# Minibinder substitutions against a bacterial TGS domain-containing protein

This site on a bacterial TGS domain-containing protein poses a mixed chemical problem: exposed hydrophobic side chains lie among basic and acidic ones, next to a glycine-tipped tail. A binder has to cover the nonpolar surface while leaving the charges with either water or a partner.

Target sequence: MSIRVKWFPTLVKRTHSKQPETTVEWREGLTPLAIFTGEGFSEVDAEAVMVVVNDQQASMATPLTDGDRVEFLVSIQGG

Starting binder, 83 residues: SLSLIEDFLIVMQEYKKVSPKFYDFAMNIYENVKKEVGGDDGDDKKILQKVYDKLKDAFNDAPKEMKNYAKQLLRFLAMLLNQ

Co-folded model of the target and the binder:
């Protein structure tokens, strides 16, 4: 029952774990925001971050499913 | 132990891929701020705070594409400055 997590290099340095790839135990209602704040980020910091779940952009509030892959990236969206 | 300038420069390389023009403009602001601060006592937060302020002022009335890049970079800078 695990979520695989990857962190963009500038984000890894700011996590408690300092690991570019981690696993998190899945539980009902787990969201990317909970993983993000669990590593020491504030909710305001989430405004600078894009989350990808199973290779598709998702919301920080998206409930996760067991076995999901989550990646946190710096948000850069151009026109 | 954290290098805020290093992280800023890493993210700037991503902007270079999507908009070389915005990259050039934002890097020019950074280089000018570096000269203004005097370099030697380069507190990363002081430098990046000035970059934040100048970028916000410069792009307040910019075309939408440039404004969107500036807003995203400002959010990233705010995260770095909130350390």
């Amino acid at each position: 029952m695990s979520i695989r997590v990857k962190w963009f290099p500038t984000l890894v340095k700011r996590t408690h774990s300092k690991q570019p790839e981690t696993t998190v135990e899945w539980r009902e209602g787990l969201t990317p925001l909970a993983i993000f704040t669990g590593e020491g980020f504030s909710e305001v910091d989430a405004e600078a971050v894009m989350v990808v779940v199973n290779d598709q952009q998702a919301s920080m509030a998206t409930p996760l499913t067991d076995g999901d892959r989550v990646e946190f990236l710096v948000s850069i969206q151009g026109g | 132990s954290l290098s805020l300038i290093e992280d800023f420069l890493i993210v700037m390389q991503e902007y270079k891929k999507v908009s070389p023009k915005f990259y050039d403009f934002a890097m020019n602001i950074y280089e000018n701020v570096k000269k203004e601060v005097g370099g030697d006592d380069g507190d990363d937060k002081k430098i990046l705070q000035k970059v934040y302020d100048k970028l916000k002022d410069a792009f307040n009335d910019a075309p939408k594409e440039m404004k969107n890049y500036a807003k995203q970079l400002l959010r990233f800078l705010a995260m770095l400055l909130n350390q």

All structures and binding outcomes here are computed predictions, not measurements.

The binder starts out docked mainly through helices 1 and 4. Helix 1 pairs acidic side chains with target Lys13 and Arg14 and covers target Phe8, Thr10, Val74 and Ile76. Helix 4 runs from the target's tail to its Leu11, Phe41 and Asp45. Each step modifies the parent sequence, meaning the best design so far.

## Step 1: R75Y+M79F

Benchmarked against the parent sequence, the R75Y+M79F variant ranks higher for predicted binding. On binder helix 4, Tyr75 lies against target Glu47 and Ala48, as arginine did. Phe79 keeps methionine's contacts with target Leu11, Phe41 and Asp45 and adds Arg14, so the ring may fill this patch more completely. Elsewhere, binder Asn68 meets target Gly78, and binder Gln72 gains a hydrogen bond to target Ser75. Both substitutions carry forward and share the credit.

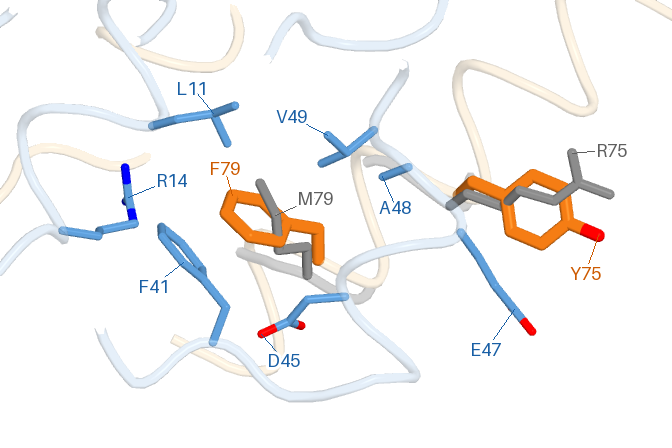
R75Y+M79F, with old side chains in gray, new ones in orange and target residues, including Leu11, Arg14, Phe41 and Glu47, in blue. Here and below, any dashes link polar atoms that lie close in one sampled model; the text goes by what most predictions agree on, which may be fewer bonds.

## Step 2: I10R+Q83W

With I10R+Q83W in place, the target is predicted to be engaged far worse than by the parent sequence. In the parent, Ile10 on helix 1 covers target Phe8 and Thr10, and the terminal Gln83 hydrogen-bonds to target Arg14. The variant cannot be placed reliably. A charge on nonpolar surface or the loss of that hydrogen bond could be responsible, and both substitutions are dropped.

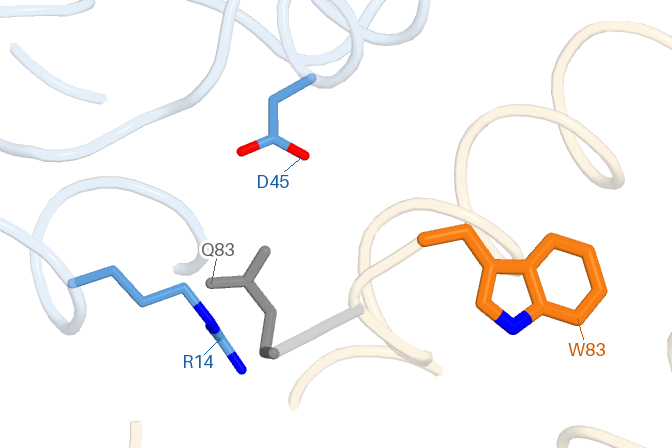
Q83W laid onto the parent's pose, beside target Arg14 and Asp45.

## Step 3: E14L+Y15I

Carrying E14L+Y15I, the binder is impaired in modeled binding relative to the parent sequence. On helix 1, Leu14 keeps glutamate's contact with target Phe8 but loses Ile76, which Ile15 touches as tyrosine did. Binder Val11 also gains target Ile76, but binder Glu6 loses its salt bridge to target Lys13, and binder Leu2 and Asn68 lose target Arg14 and Gly78, respectively. These scattered losses suggest a small shift across the interface. The parent stays.

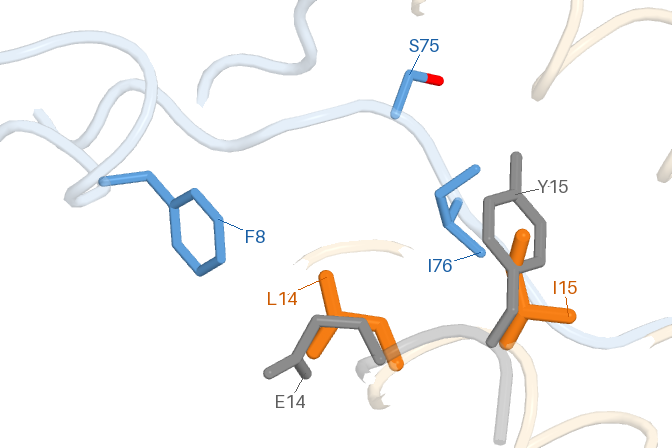
E14L+Y15I with target Phe8, Ser75 and Ile76.

## Step 4: V11I+N68S

Against the parent sequence, the V11I+N68S variant ranks lower for computed binding. Ile11 on helix 1 adds target Phe8 to valine's contact with Val74. On helix 4, Asn68 hydrogen-bonds to the backbone of target Gly78, whereas the shorter serine only grazes the tail. That loss may outweigh the added packing, though the effects are not separated. Neither substitution is kept.

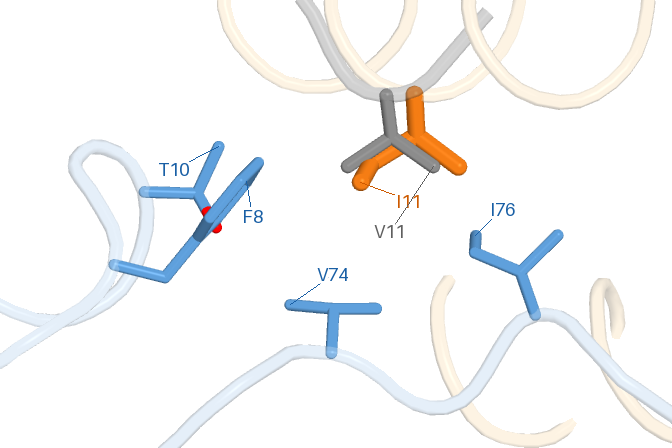
V11I among target Phe8, Thr10, Val74 and Ile76.

## Step 5: D7T+L80Y

With D7T+L80Y in place, modeled engagement is far poorer than with the parent sequence. The parent's Asp7, on helix 1, forms salt bridges with target Lys13 and Arg14, while its Leu80, on helix 4, only brushes Arg14. No dependable arrangement emerges for the variant. Threonine cannot supply the charge, and tyrosine may add unwelcome bulk. The pair is discarded.

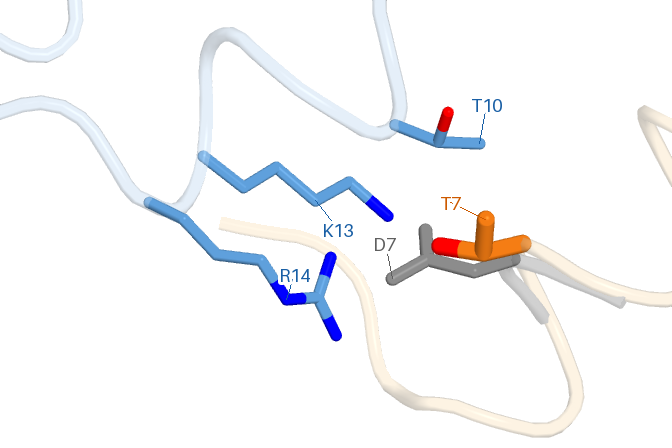
D7T superimposed on the parent's pose, near target Thr10, Lys13 and Arg14.

## Step 6: Q72Y+Q83H

Carrying Q72Y+Q83H, the binder improves on the parent sequence in predicted binding. Tyr72 on helix 4 gives up glutamine's hydrogen bond to target Ser75 and rests along Ser75 and Gln77. At the binder's end, His83 trades a hydrogen bond to target Arg14 for one to Asp45, and sits against Arg14, Phe41 and Asp45. A compact ring with polar nitrogens plausibly suits this partly aromatic, partly charged corner. Either substitution could drive the gain, and both carry forward.

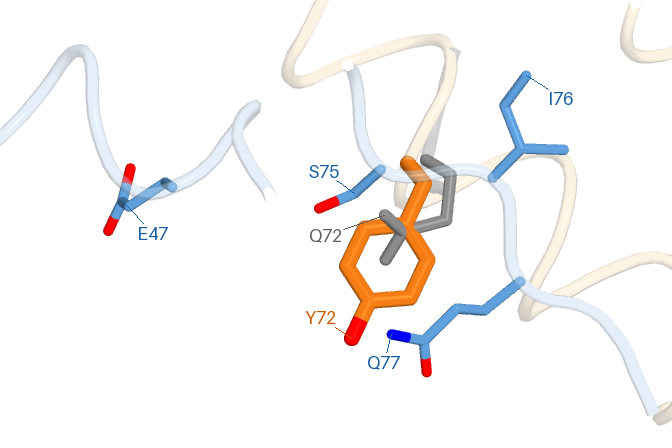
Q72Y with target Glu47, Ser75, Ile76 and Gln77.

## Step 7: D7E+E65I

Benchmarked against the parent sequence, the D7E+E65I variant ranks far lower for predicted binding. The binder docks differently, with Glu7 touching target Ile76 where Asp7 had bridged Lys13 and Arg14. Position 65 on helix 4 has no lasting contact before or after. Glutamate preserves the charge, so side-chain length may matter at position 7, although an indirect effect of E65I remains possible. Neither is retained.

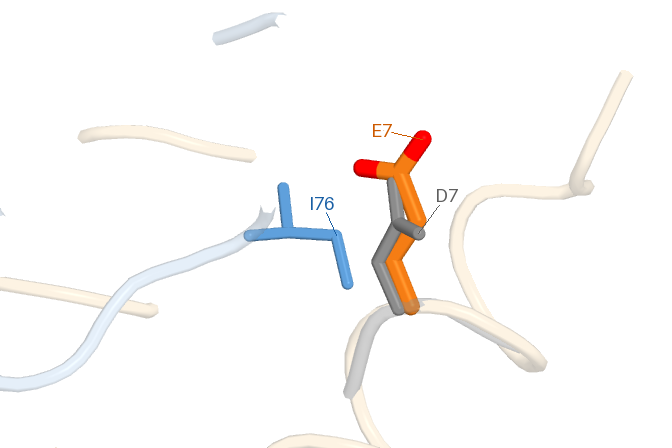
D7E near target Ile76, with the parent binder laid onto the variant's pose.

## Step 8: F76M+F79I

With F76M+F79I in place, the target is expected to be engaged much less well than by the parent sequence. On the parent's helix 4, Phe76 covers target Thr10 and Val74, and Phe79 occupies the patch around target Leu11 and Phe41. The variant has no trustworthy docking geometry. Removing both rings probably costs broad hydrophobic packing, and the parent stands.

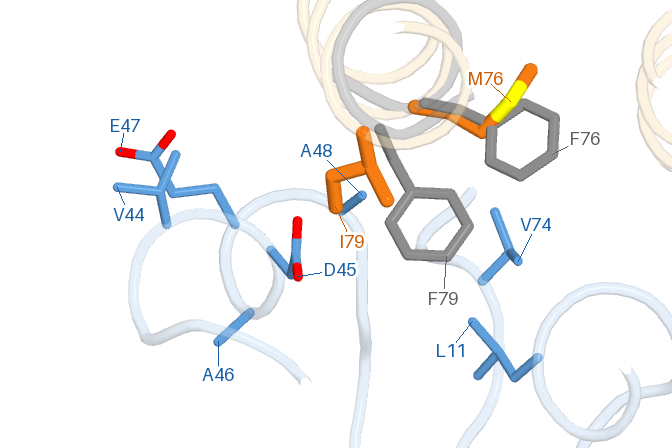
F76M+F79I laid onto the parent's pose, near target Leu11, Asp45, Ala48 and Val74.

## Step 9: E6Q+F79Y

Carrying E6Q+F79Y, the binder is weaker in computed binding than the parent sequence. Gln6 on helix 1 loses the salt bridge to target Lys13, and in an altered pose Tyr79 leaves phenylalanine's patch for target Met50 and Gln57. The missing charge, the cost of burying a hydroxyl, or both could explain this. The pair is dropped.

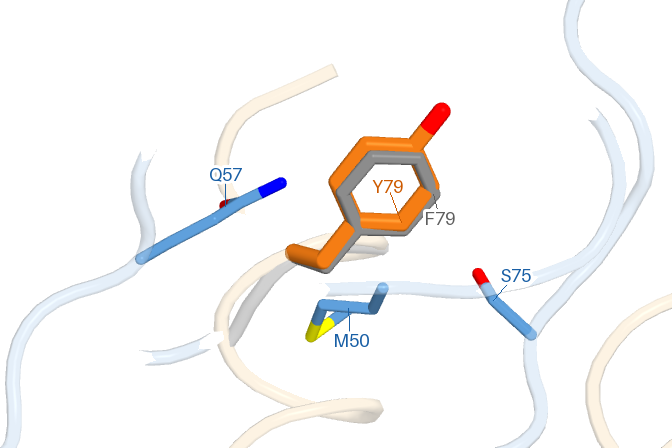
F79Y with target Met50, Gln57 and Ser75, the parent binder overlaid on the variant's pose.

## Step 10: F79W

Compared with the parent sequence, the F79W variant ranks far lower for modeled binding. Binder Phe79 fits among target Leu11, Arg14, Phe41 and Asp45, but tryptophan yields no reliable complex. This lone substitution suggests that the space cannot accommodate the larger indole. Phe79 stays.

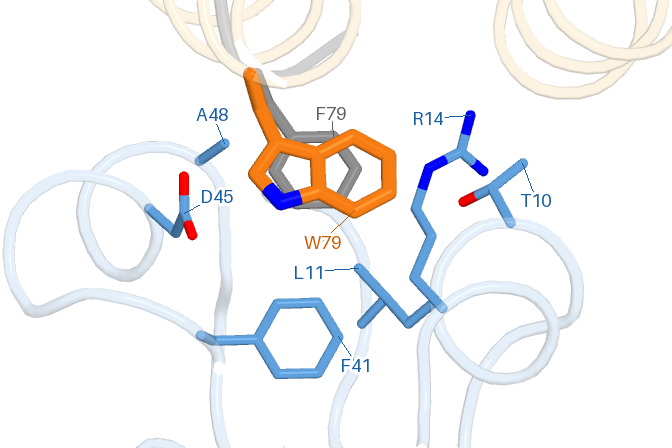
F79W laid onto the parent's pose, among target Leu11, Arg14, Phe41 and Asp45.

## Step 11: N82R

With N82R in place, the target is predicted to be engaged better than by the parent sequence. Asn82, at the end of helix 4, has no persistent partner. Arginine reaches target Val44 and forms a salt bridge with Asp45, so its length and charge appear to extend the interface. N82R carries forward.

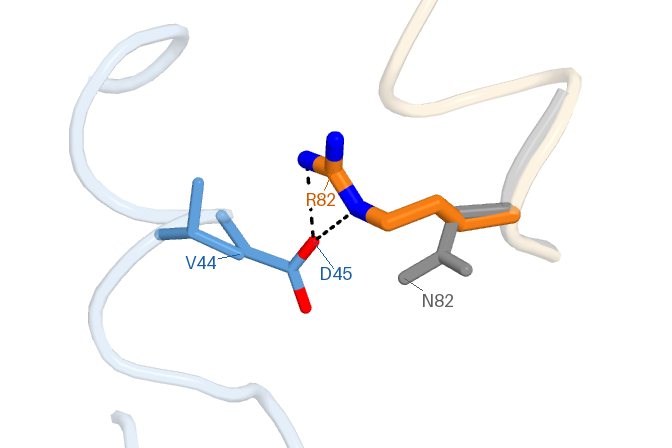
N82R beside target Val44 and Asp45.

## Step 12: N68M

Carrying N68M, the binder is essentially unchanged from the parent sequence in predicted binding. In this parent, Asn68 on helix 4 only skims target Gln77. Methionine makes fuller contact there, but apparently gains little against a polar residue. Asn68 is retained.

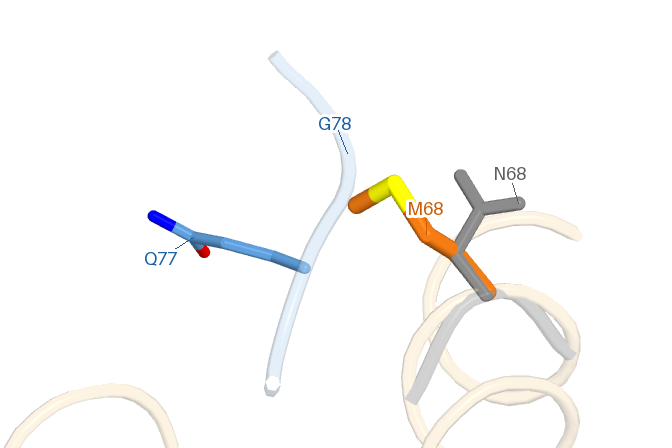
N68M beside target Gln77 and Gly78.

## Step 13: L4K

Benchmarked against the parent sequence, the L4K variant ranks about equally for computed binding. Leu4 on helix 1 scarcely reaches target Arg14, and lysine finds no steady partner, consistent with a peripheral position. The substitution is not adopted.

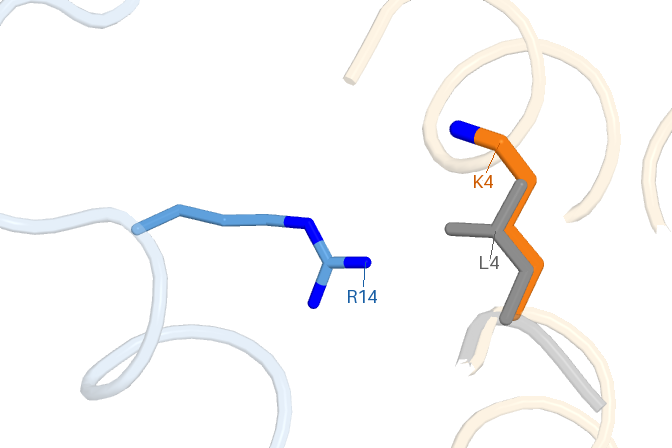
L4K with target Arg14.

## Step 14: D7H

With D7H in place, predicted engagement is far worse than with the parent sequence. Binder Asp7 touches target Thr10 and pairs with Lys13 and Arg14, whereas the histidine variant cannot be docked with confidence. A bulkier, mostly neutral ring is presumably a poor partner for two cations. With no accompanying substitution, the effect traces to position 7, and aspartate stays.

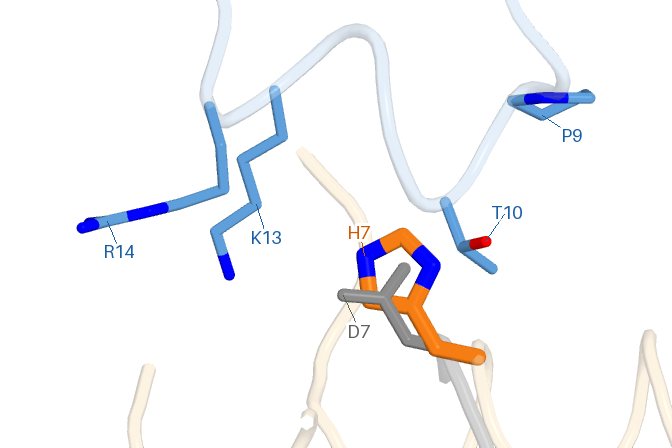
D7H laid onto the parent's pose, near target Pro9, Thr10, Lys13 and Arg14.

## Step 15: Y69Q

Carrying Y69Q, the binder roughly matches the parent sequence in modeled binding. Tyr69 on helix 4 lies against target Gln77 and Gly78. Glutamine still touches Gln77 and hydrogen-bonds to the backbone of both, seemingly an even trade of ring packing for polar bonding. Tyr69 is kept.

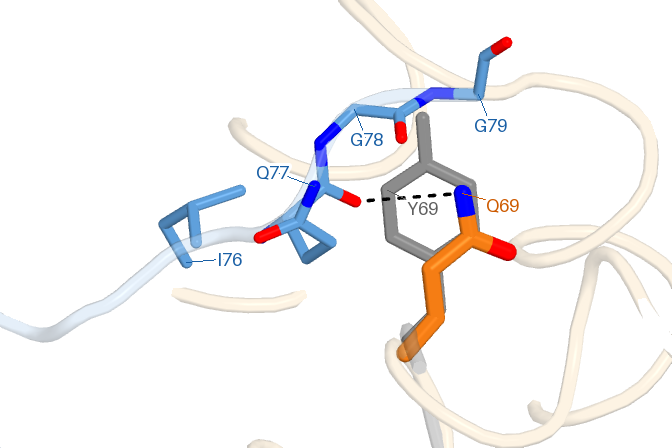
Y69Q along target Ile76, Gln77, Gly78 and Gly79.

## Step 16: F79R

Against the parent sequence, the F79R variant ranks far lower for predicted binding. The pose changes, and binder Arg79 meets target Met50 and Gln57 and hydrogen-bonds to Ser75, away from phenylalanine's patch. Despite the nearby Asp45, the target surface at Leu11 and Phe41 seems to disfavor a buried charge. The substitution is dropped.

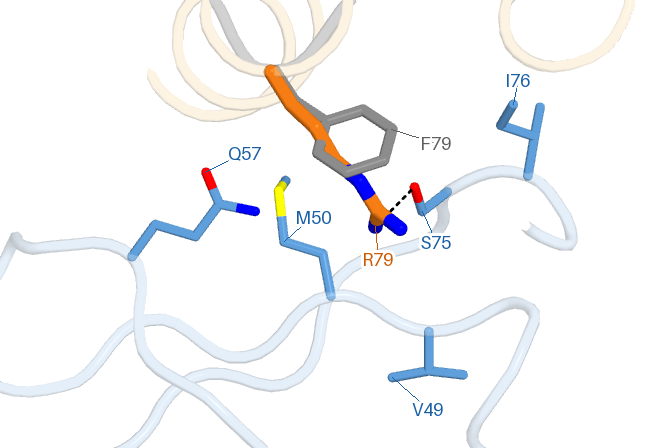
F79R with target Met50, Gln57 and Ser75, the parent binder laid onto the variant's pose.

## The resulting design

The best design comes from step 11 and carries Q72Y+R75Y+M79F+N82R+Q83H. It ranks far above the start for predicted binding, and its interface is modeled with confidence.

Final sequence: SLSLIEDFLIVMQEYKKVSPKFYDFAMNIYENVKKEVGGDDGDDKKILQKVYDKLKDAFNDAPKEMKNYAKYLLYFLAFLLRH

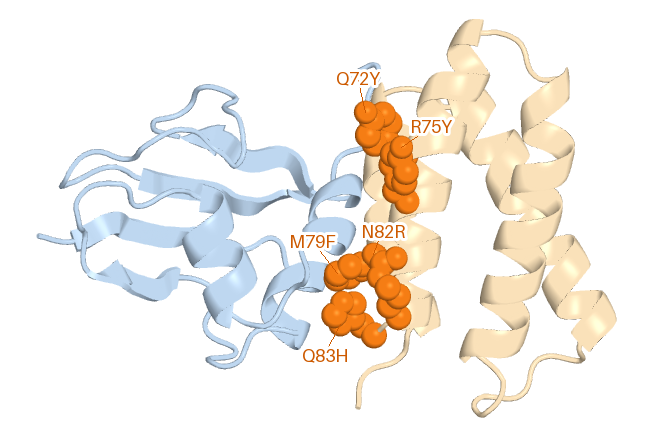
The final complex, with the target in pale blue, the binder in pale orange and side chains that differ from the start as orange spheres.

## What this target wants from a binder

The predictions most clearly favor aspartate at binder position 7, facing target Lys13 and Arg14, and phenylalanine at 79, against target Leu11 and Phe41. They disfavor histidine at 7 and tryptophan or arginine at 79. Threonine or glutamate at 7 and isoleucine or tyrosine at 79 also fare poorly, though only tested in pairs.

Around target Asp45, the predictions favor a long cation at binder position 82. They also support a small hydrogen-bonding ring at 83 and tyrosines at 72 and 75, each on evidence from paired substitutions. Similarly shared evidence argues for preserving the binder's nonpolar Ile10, Val11 and Phe76 over target Phe8, Thr10 and Val74, its Glu14 and Tyr15 beside target Ile76, and its Glu6 opposite target Lys13.

Binder positions 4, 68 and 69 accept lysine, methionine and glutamine, respectively, without predicted benefit. Overall, the predictions favor extending contacts along helix 4 while avoiding changes of size or charge at Asp7 and Phe79.